User: The target is the thioredoxin-like fold domain-containing protein from Wolinella succinogenes.

Target sequence: MIPAVFWLRFYLKKPKGERMRALKVGLFIGLFWLGSALWGGAFEDSLAMAKAQNKPLVVMVSSRACPYCIRTHKQVLSRPSIQKALEGKIWLEVNRDEERLAEAIETRFVPSFFYFSPAGELLGERLGYQLPEAFLEFLLDP

Starting nanobody, numbered sequentially like the target: EVQLVESGGGVVQPGGSLRLSCVASRINFDRATIAWYRQTPGNQRDWLATIDPFGTTYYADSVKGRFTVSRDNAKNTVYLQMNSLRPEDTALYYCRDLFYSYWGQGTLVTVSS

A model of the two together, with the target as the first chain:
Amino acid sequence: MIPAVFWLRFYLKKPKGERMRALKVGLFIGLFWLGSALWGGAFEDSLAMAKAQNKPLVVMVSSRACPYCIRTHKQVLSRPSIQKALEGKIWLEVNRDEERLAEAIETRFVPSFFYFSPAGELLGERLGYQLPEAFLEFLLDP
Amino acid sequence: EVQLVESGGGVVQPGGSLRLSCVASRINFDRATIAWYRQTPGNQRDWLATIDPFGTTYYADSVKGRFTVSRDNAKNTVYLQMNSLRPEDTALYYCRDLFYSYWGQGTLVTVSS
Repeated sequence: MIPAVFWLRFYLKKPKGERMRALKVGLFIGLFWLGSALWGGAFEDSLAMAKAQNKPLVVMVSSRACPYCIRTHKQVLSRPSIQKALEGKIWLEVNRDEERLAEAIETRFVPSFFYFSPAGELLGERLGYQLPEAFLEFLLDP
Repeated sequence: EVQLVESGGGVVQPGGSLRLSCVASRINFDRATIAWYRQTPGNQRDWLATIDPFGTTYYADSVKGRFTVSRDNAKNTVYLQMNSLRPEDTALYYCRDLFYSYWGQGTLVTVSS
């Protein structure tokens, strides 16, 4: 919504040197609103990226106030072995309060981790905080 | 409140270069995955490039080899270096924090003779 409205206002307020194509602007307004209504969230975009890149997607489900999510970053994701295991995989951390995931994905526990194939098939999940060794196993054999 | 501010857009000739900036505030930038998109009137937003918290980058085929995304965590900033620009790269460019579903106002890039 906001990007489509902003884009329309921007075109209407362009400098005199750029011609406004009024008929196309009217058509684009309608198409923008339809397009904006069809766009998914960060998770759906990341699934599309995973498919396009032919890479797995690893999702961490988090929230704004999550001490174990902070611990995960400081004590797990900071490990060189974990960062190495994440190479070649798309990484996404989502806020469960701002992102709608598939209904089959449990989001009541944070952090939680989900491993998707490039085709978007859920291959594995881990609910709750994971020690570095357990998380490494998850990344290597989900 | 999360804010992402794009800048660095402008008018360039075909074959030229621009560097876009995305400055983030009120997010935990060290954990952020930031993506660049572009949009023209009447079209959906096209994903261009992503950089994750570990510095790993991904590119759409349409820009691979011409665009480079990078980050400077000390400045809470992600950059999009755009080289070998073409007229079809003319668009409104957005950055997005994939943890928050928030879009800025974007920065306009015009590639024309």

Reply: Every structure and every change in binding discussed here is a prediction, not a measurement.

User: The first step is L98I. The binder's Leu98, in CDR3, rests against the target's Ala42 and Leu92. Is the mutation likely to strengthen binding?

Reply: No, it probably weakens it greatly, so the starting design remains our reference. The variant cannot be placed reliably on the target. Isoleucine branches closer to the backbone, which may spoil the fit.

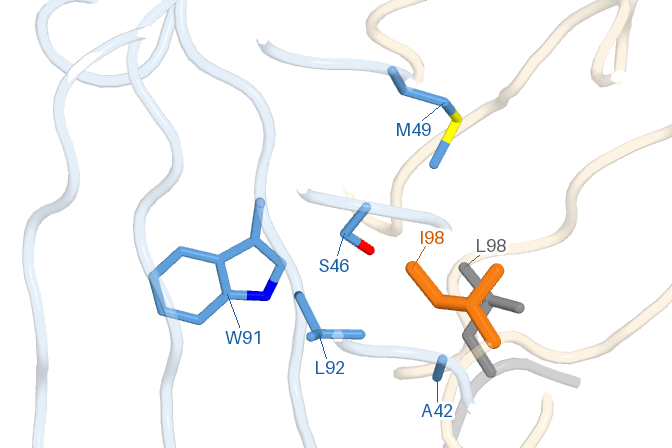
L98I, with the old side chain in gray, the new one in orange and target residues, including Ala42 and Leu92, in blue. Each close-up shows one of several predicted models, with close polar atoms joined by dashes; the text counts only contacts that most of the models share.

User: Arg31 in the binder's CDR1 touches and hydrogen-bonds to target His73, and forms a salt bridge with target Glu93. So if I introduce R31Y, does predicted binding go down?

Reply: No, it is predicted to go up sharply, and this variant becomes the reference. Tyr31 lies against His73 without either polar interaction. The binder shifts, bringing its Tyr58 against target Gln53 and its Phe99 against target Ser63. An aromatic ring may suit the histidine better than a flexible, charged chain does.

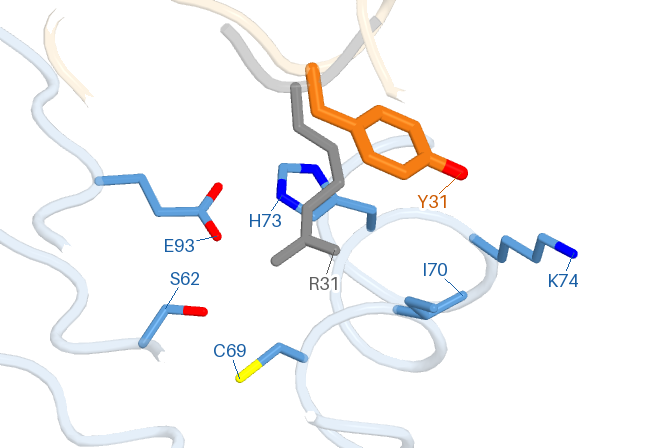
R31Y beside target Ile70, His73, Lys74 and Glu93.

User: Y31T replaces that ring on target His73 with threonine. Does this variant outperform the reference at binding in the predictions?

Reply: No, it is predicted to underperform badly. Thr31 still reaches His73 in a shifted pose, but probably offers it too little surface.

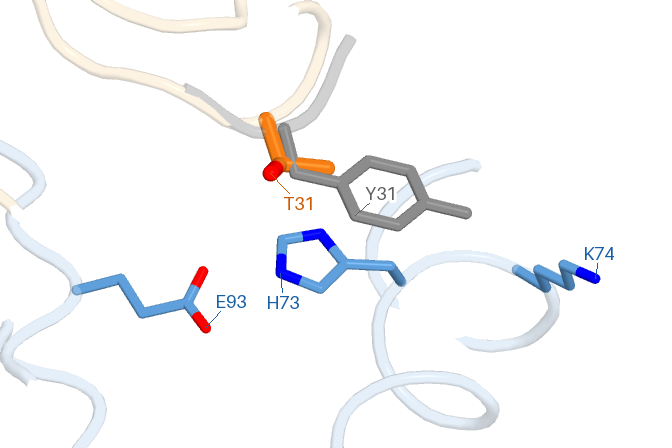
Y31T with target His73, Lys74 and Glu93.

User: Would you expect Y31S, at the same contact with target His73, to destabilise the complex?

Reply: Yes, the complex is likely much less stable. Ser31 touches His73 and hydrogen-bonds to it. As the binder moves, its Thr50 meets target Met49 and its Phe99 leaves target Ser63. The hydrogen bond apparently cannot replace the ring.

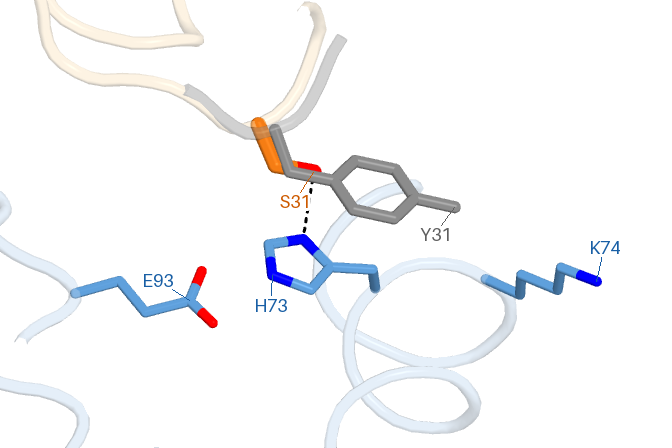
Y31S with target His73, Lys74 and Glu93.

User: Phe99 in CDR3 touches the target's Ser62, Ser63, Glu93, Val94 and Asn95. Would swapping the reference for the F99Q variant improve our hit?

Reply: No, a large setback is predicted, with no dependable binding mode. Flexible, polar glutamine probably cannot cover this stretch of strands and loop as a flat ring does.

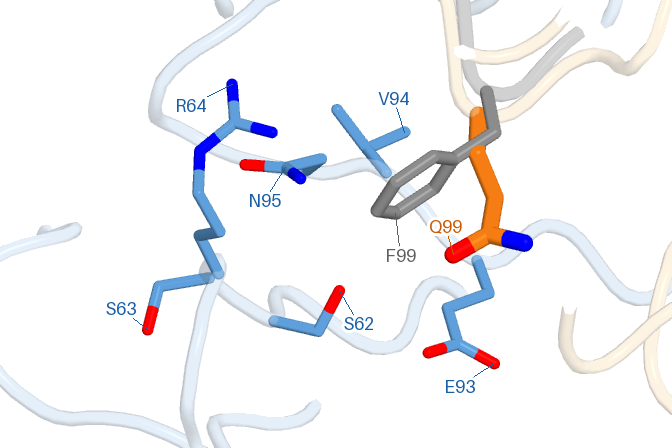
F99Q among target Ser62, Ser63, Glu93, Val94 and Asn95.

User: Tyr58 in CDR2 contacts target Met49, Gln53 and Ile90, and hydrogen-bonds to the backbone of target Lys89. Does Y58L weaken or strengthen the modelled association?

Reply: It weakens it considerably in the model. Leu58 keeps the packing partners and adds target Lys55, but lacks the hydrogen bond. In the adjusted pose, binder Tyr31 gains a hydrogen bond to the target's His73 backbone and touches its Leu77, while binder Ser101's backbone bonds to target Glu98. These gains seemingly cannot offset losing the ring and hydroxyl.

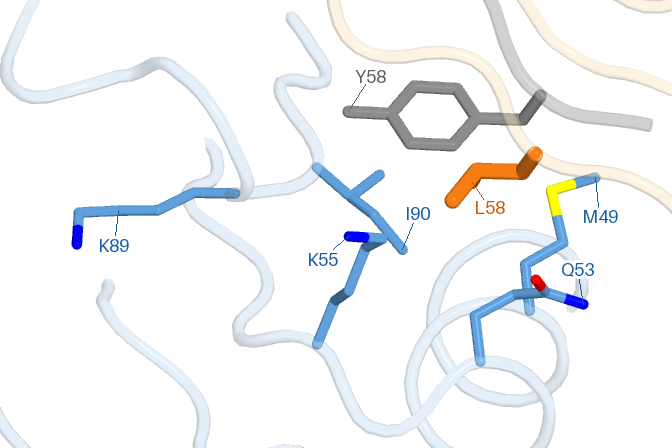
Y58L with target Met49, Gln53, Lys55, Lys89 and Ile90.

User: Back to binder Tyr31, which sits on target His73. Is Y31M likely to strengthen binding?

Reply: No, it probably weakens it substantially. Met31 retains the His73 contact. With a shift in pose, binder Arg96 gains a salt bridge to target Asp45, and binder Ser101 loses a hydrogen bond to target Glu98. Hydrophobic bulk alone seems insufficient here.

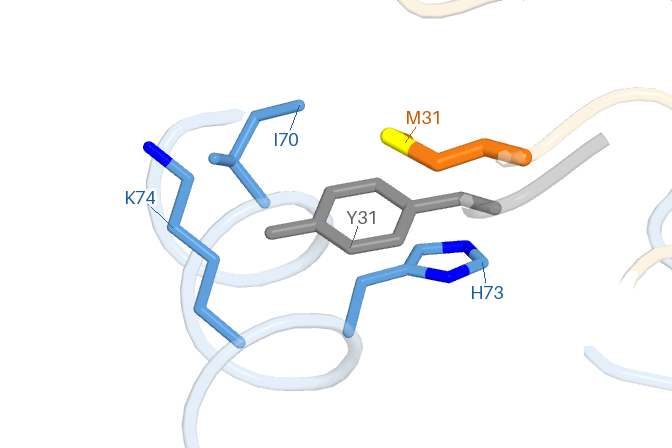
Y31M near target Ile70, His73 and Lys74.

User: Phe54 in CDR2 nestles among the target's Leu77, Gln83, Leu86 and Trp91. If I introduce F54Y, does predicted binding go down?

Reply: Yes, predicted binding drops steeply, and no convincing placement emerges. This mostly hydrophobic site may have neither room nor a partner for the hydroxyl.

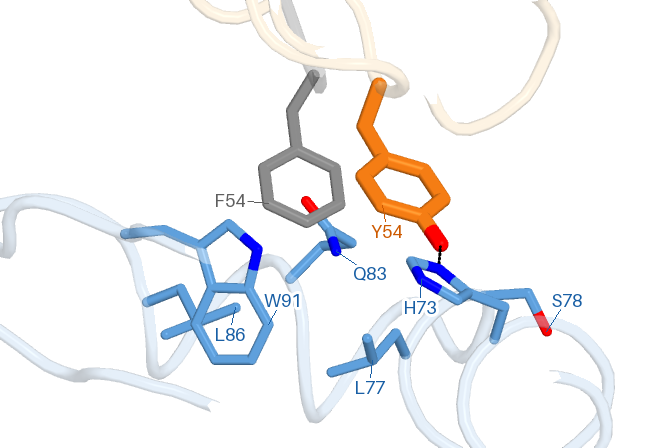
F54Y among target Leu77, Gln83, Leu86 and Trp91.

User: Thr56, also in CDR2, makes no consistent contact with the target. Is the T56S variant expected to outperform the reference at binding?

Reply: Yes, it is predicted to outperform, so T56S joins R31Y in the reference. The pose shifts, but Ser56 has no lasting contact either, so the contacts do not explain the gain.

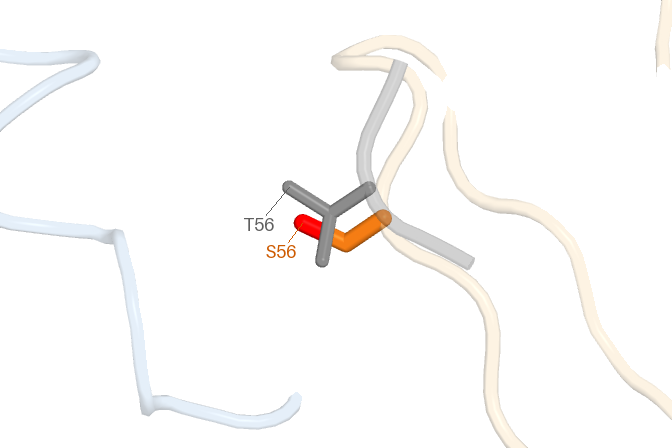
T56S, with no target residue close enough to be drawn.

User: Binder Phe99 now touches target Ser62, Ser63, Arg64, Glu93, Val94 and Asn95. Would you expect F99L to destabilise the complex?

Reply: Yes, it is likely to be strongly destabilised. Leu99 keeps only Glu93, Val94 and Asn95, and binder Tyr100 loses target Arg64 as the pose moves. Leucine appears too small to span both target segments.

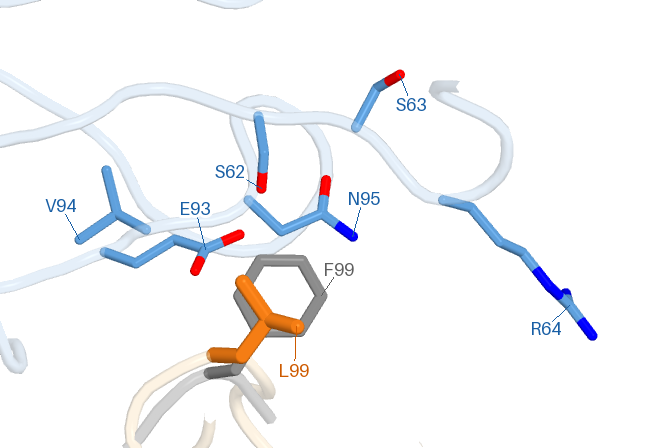
F99L with target Ser62 to Arg64 and Glu93 to Asn95.

User: F54L changes the binder ring that meets target Leu77, Gln83, Leu86 and Trp91. Would that swap improve our hit?

Reply: No, it is a major predicted setback, and the binder's position becomes uncertain. Since tyrosine also fares poorly, the site seems to favor a ring that is entirely nonpolar.

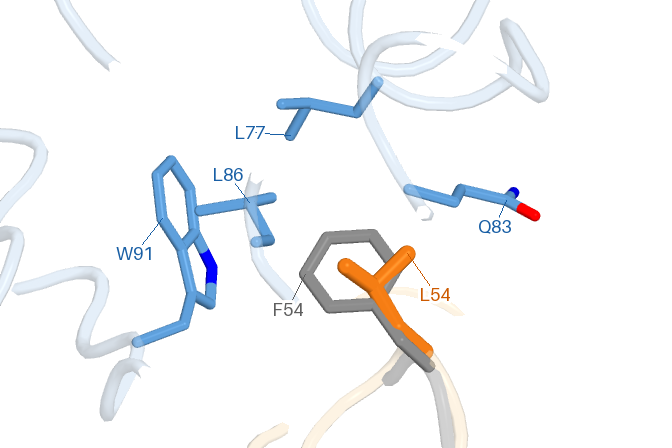
F54L among target Leu77, Gln83, Leu86 and Trp91.

User: Does Y31L, replacing the tyrosine against target His73, weaken or strengthen the modelled association?

Reply: It weakens it markedly in the model. Leu31 still touches His73, while the repositioned binder brings its Arg45 and Trp103 onto target Trp39 and pairs its Arg96 with target Asp45. Every residue tried at position 31 reaches His73, which suggests that tyrosine's advantage lies in how its ring meets the histidine.

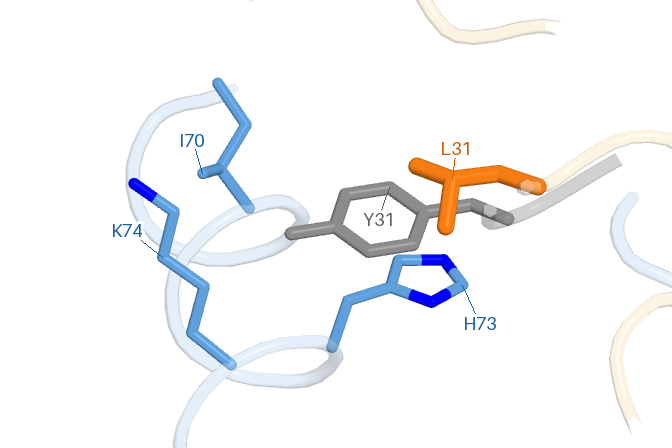
Y31L near target Ile70, His73 and Lys74.

User: Binder Tyr58 currently lies against target Met49, Lys55 and Ile90 and bonds to the target's Lys89 backbone. Is Y58D likely to strengthen binding?

Reply: No, it probably weakens it severely, leaving no trustworthy pose. Short, charged aspartate is presumably a poor match for methionine and isoleucine.

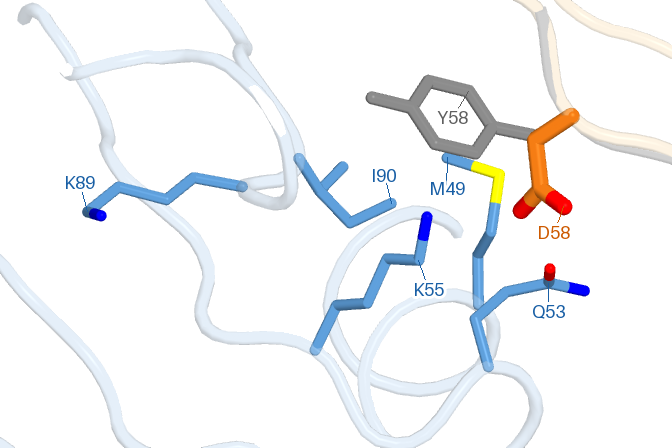
Y58D laid onto the earlier design's pose, with target Met49, Lys55, Lys89 and Ile90.

User: And if I replace that same tyrosine with a hydrophobic residue, Y58I, does predicted binding go down?

Reply: Yes, it is predicted to drop a long way. The binder adopts a different pose, in which Ile58 touches only target Met49. All the replacements tried remove ring and hydroxyl together, so either or both may matter.

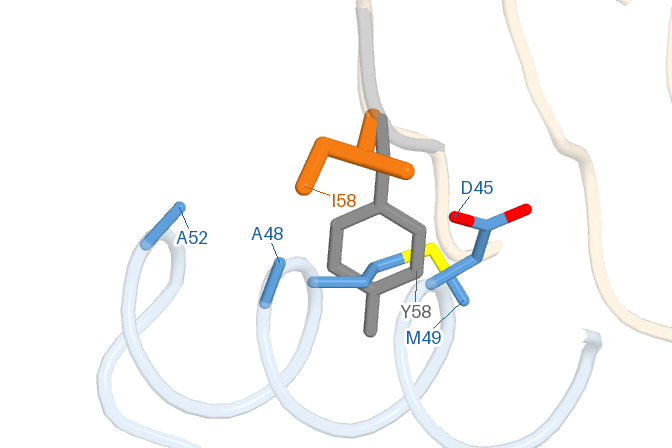
Y58I, with the old binder laid onto the new pose, near target Asp45, Ala48, Met49 and Ala52.

User: Asn28 in CDR1 has no persistent target contact. Is the N28Y variant expected to outperform the reference at binding?

Reply: Yes, it outperforms in the prediction, and the reference now carries N28Y too. Tyr28 reaches target Ile70, probably extending the hydrophobic contact along that helix. The pose also adjusts: binder Arg96 gains a salt bridge with target Asp45, and binder Ser101 loses its hydrogen bond to the backbone of target Glu98.

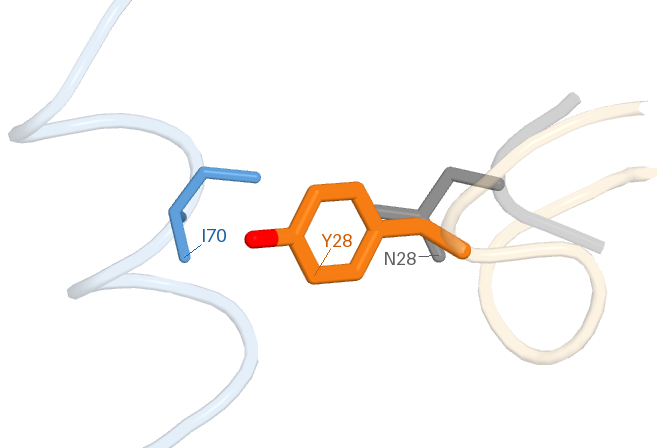
N28Y beside target Ile70, with the old binder laid onto the new pose.

User: Thr33 in CDR1 only grazes target Trp91. Would you expect T33P to destabilise the complex?

Reply: Yes, it is likely far less stable. Pro33 brushes target Trp91 and Glu93, but the binder shifts, and its Tyr28, Thr50 and Phe54 lose target Ile70, Met49 and Gln83, respectively. Proline restricts the backbone and removes an amide hydrogen, which may distort the neighbouring loops.

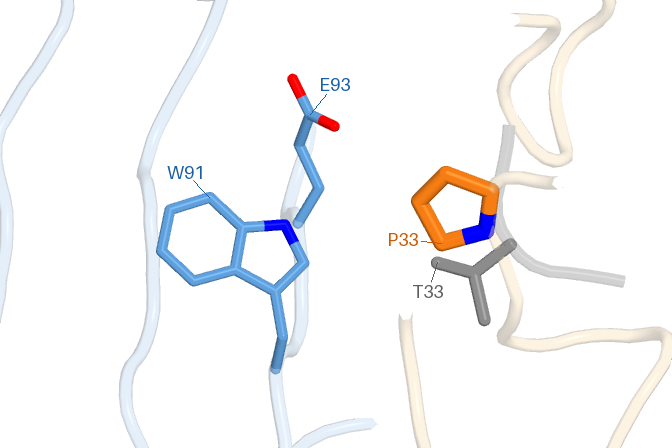
T33P with target Trp91 and Glu93.

User: Binder Phe99 covers target Ser62, Ser63, Glu93, Val94 and Asn95. Would swapping the reference for the F99V variant improve our hit?

Reply: No, the prediction is a serious setback, without a reliable arrangement of the complex. Like glutamine and leucine, valine lacks the broad ring this patch seems to need.

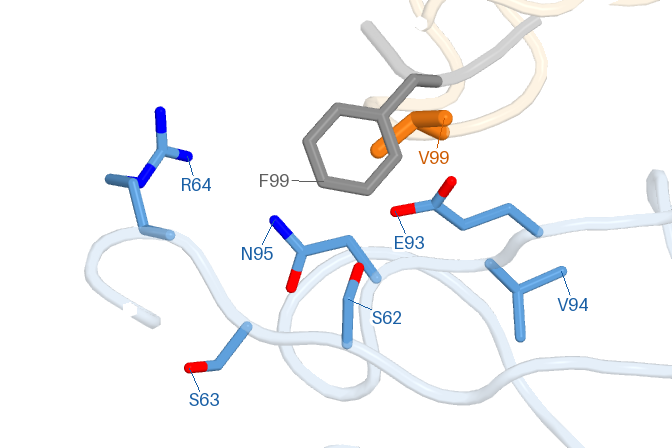
F99V with target Ser62 to Arg64 and Glu93 to Asn95.

User: Pro53 in CDR2 leans on target Trp91. Does P53L weaken or strengthen the modelled association?

Reply: It is predicted to weaken it. Leu53 still meets Trp91, but the pose moves and binder Tyr58 loses target Lys55. Proline's rigidity may help hold CDR2 in shape.

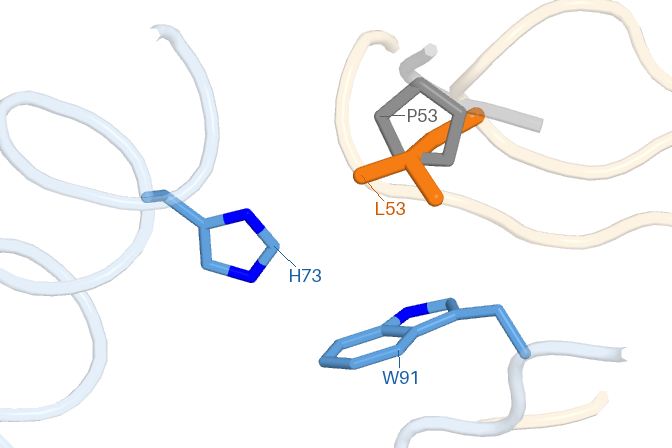
P53L with target His73 and Trp91.

User: Which design is best overall?

Reply: The one carrying N28Y, R31Y and T56S. It is predicted to bind far better than the start, and its interface is modelled with confidence.

Its sequence: EVQLVESGGGVVQPGGSLRLSCVASRIYFDYATIAWYRQTPGNQRDWLATIDPFGSTYYADSVKGRFTVSRDNAKNTVYLQMNSLRPEDTALYYCRDLFYSYWGQGTLVTVSS

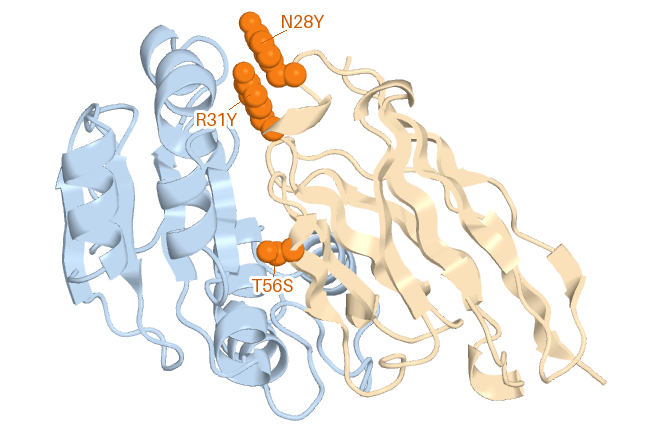
The whole final complex, with the target in pale blue, the binder in pale orange and the side chains changed by N28Y, R31Y and T56S as orange spheres.

User: What does this target want from a binder?

Reply: The predictions favor aromatic side chains in all three CDRs. In CDR1, that means Tyr31 against the target's helical Ile70 and His73, with Tyr28 also on Ile70. In CDR2, they favor nonpolar Phe54 among target Leu77, Gln83, Leu86 and Trp91, and Tyr58, which covers target Met49, Gln53, Lys55 and Ile90 while bonding to the target's Lys89 backbone. In CDR3, they favor Phe99 spanning the target segments around Ser62 and Val94.

They also prefer binder Leu98 on target Ala42 and Leu92, binder Pro53 on target Trp91 and, for no evident reason, serine at binder position 56. Binder Tyr37 and Arg96 make polar contacts with target Asp45, although no mutation tests them.

The predictions argue against nonaromatic replacements at binder positions 31, 54, 58 and 99, even hydrophobic ones. They also disfavor an added hydroxyl at 54, isoleucine at 98, leucine at 53 and proline at 33.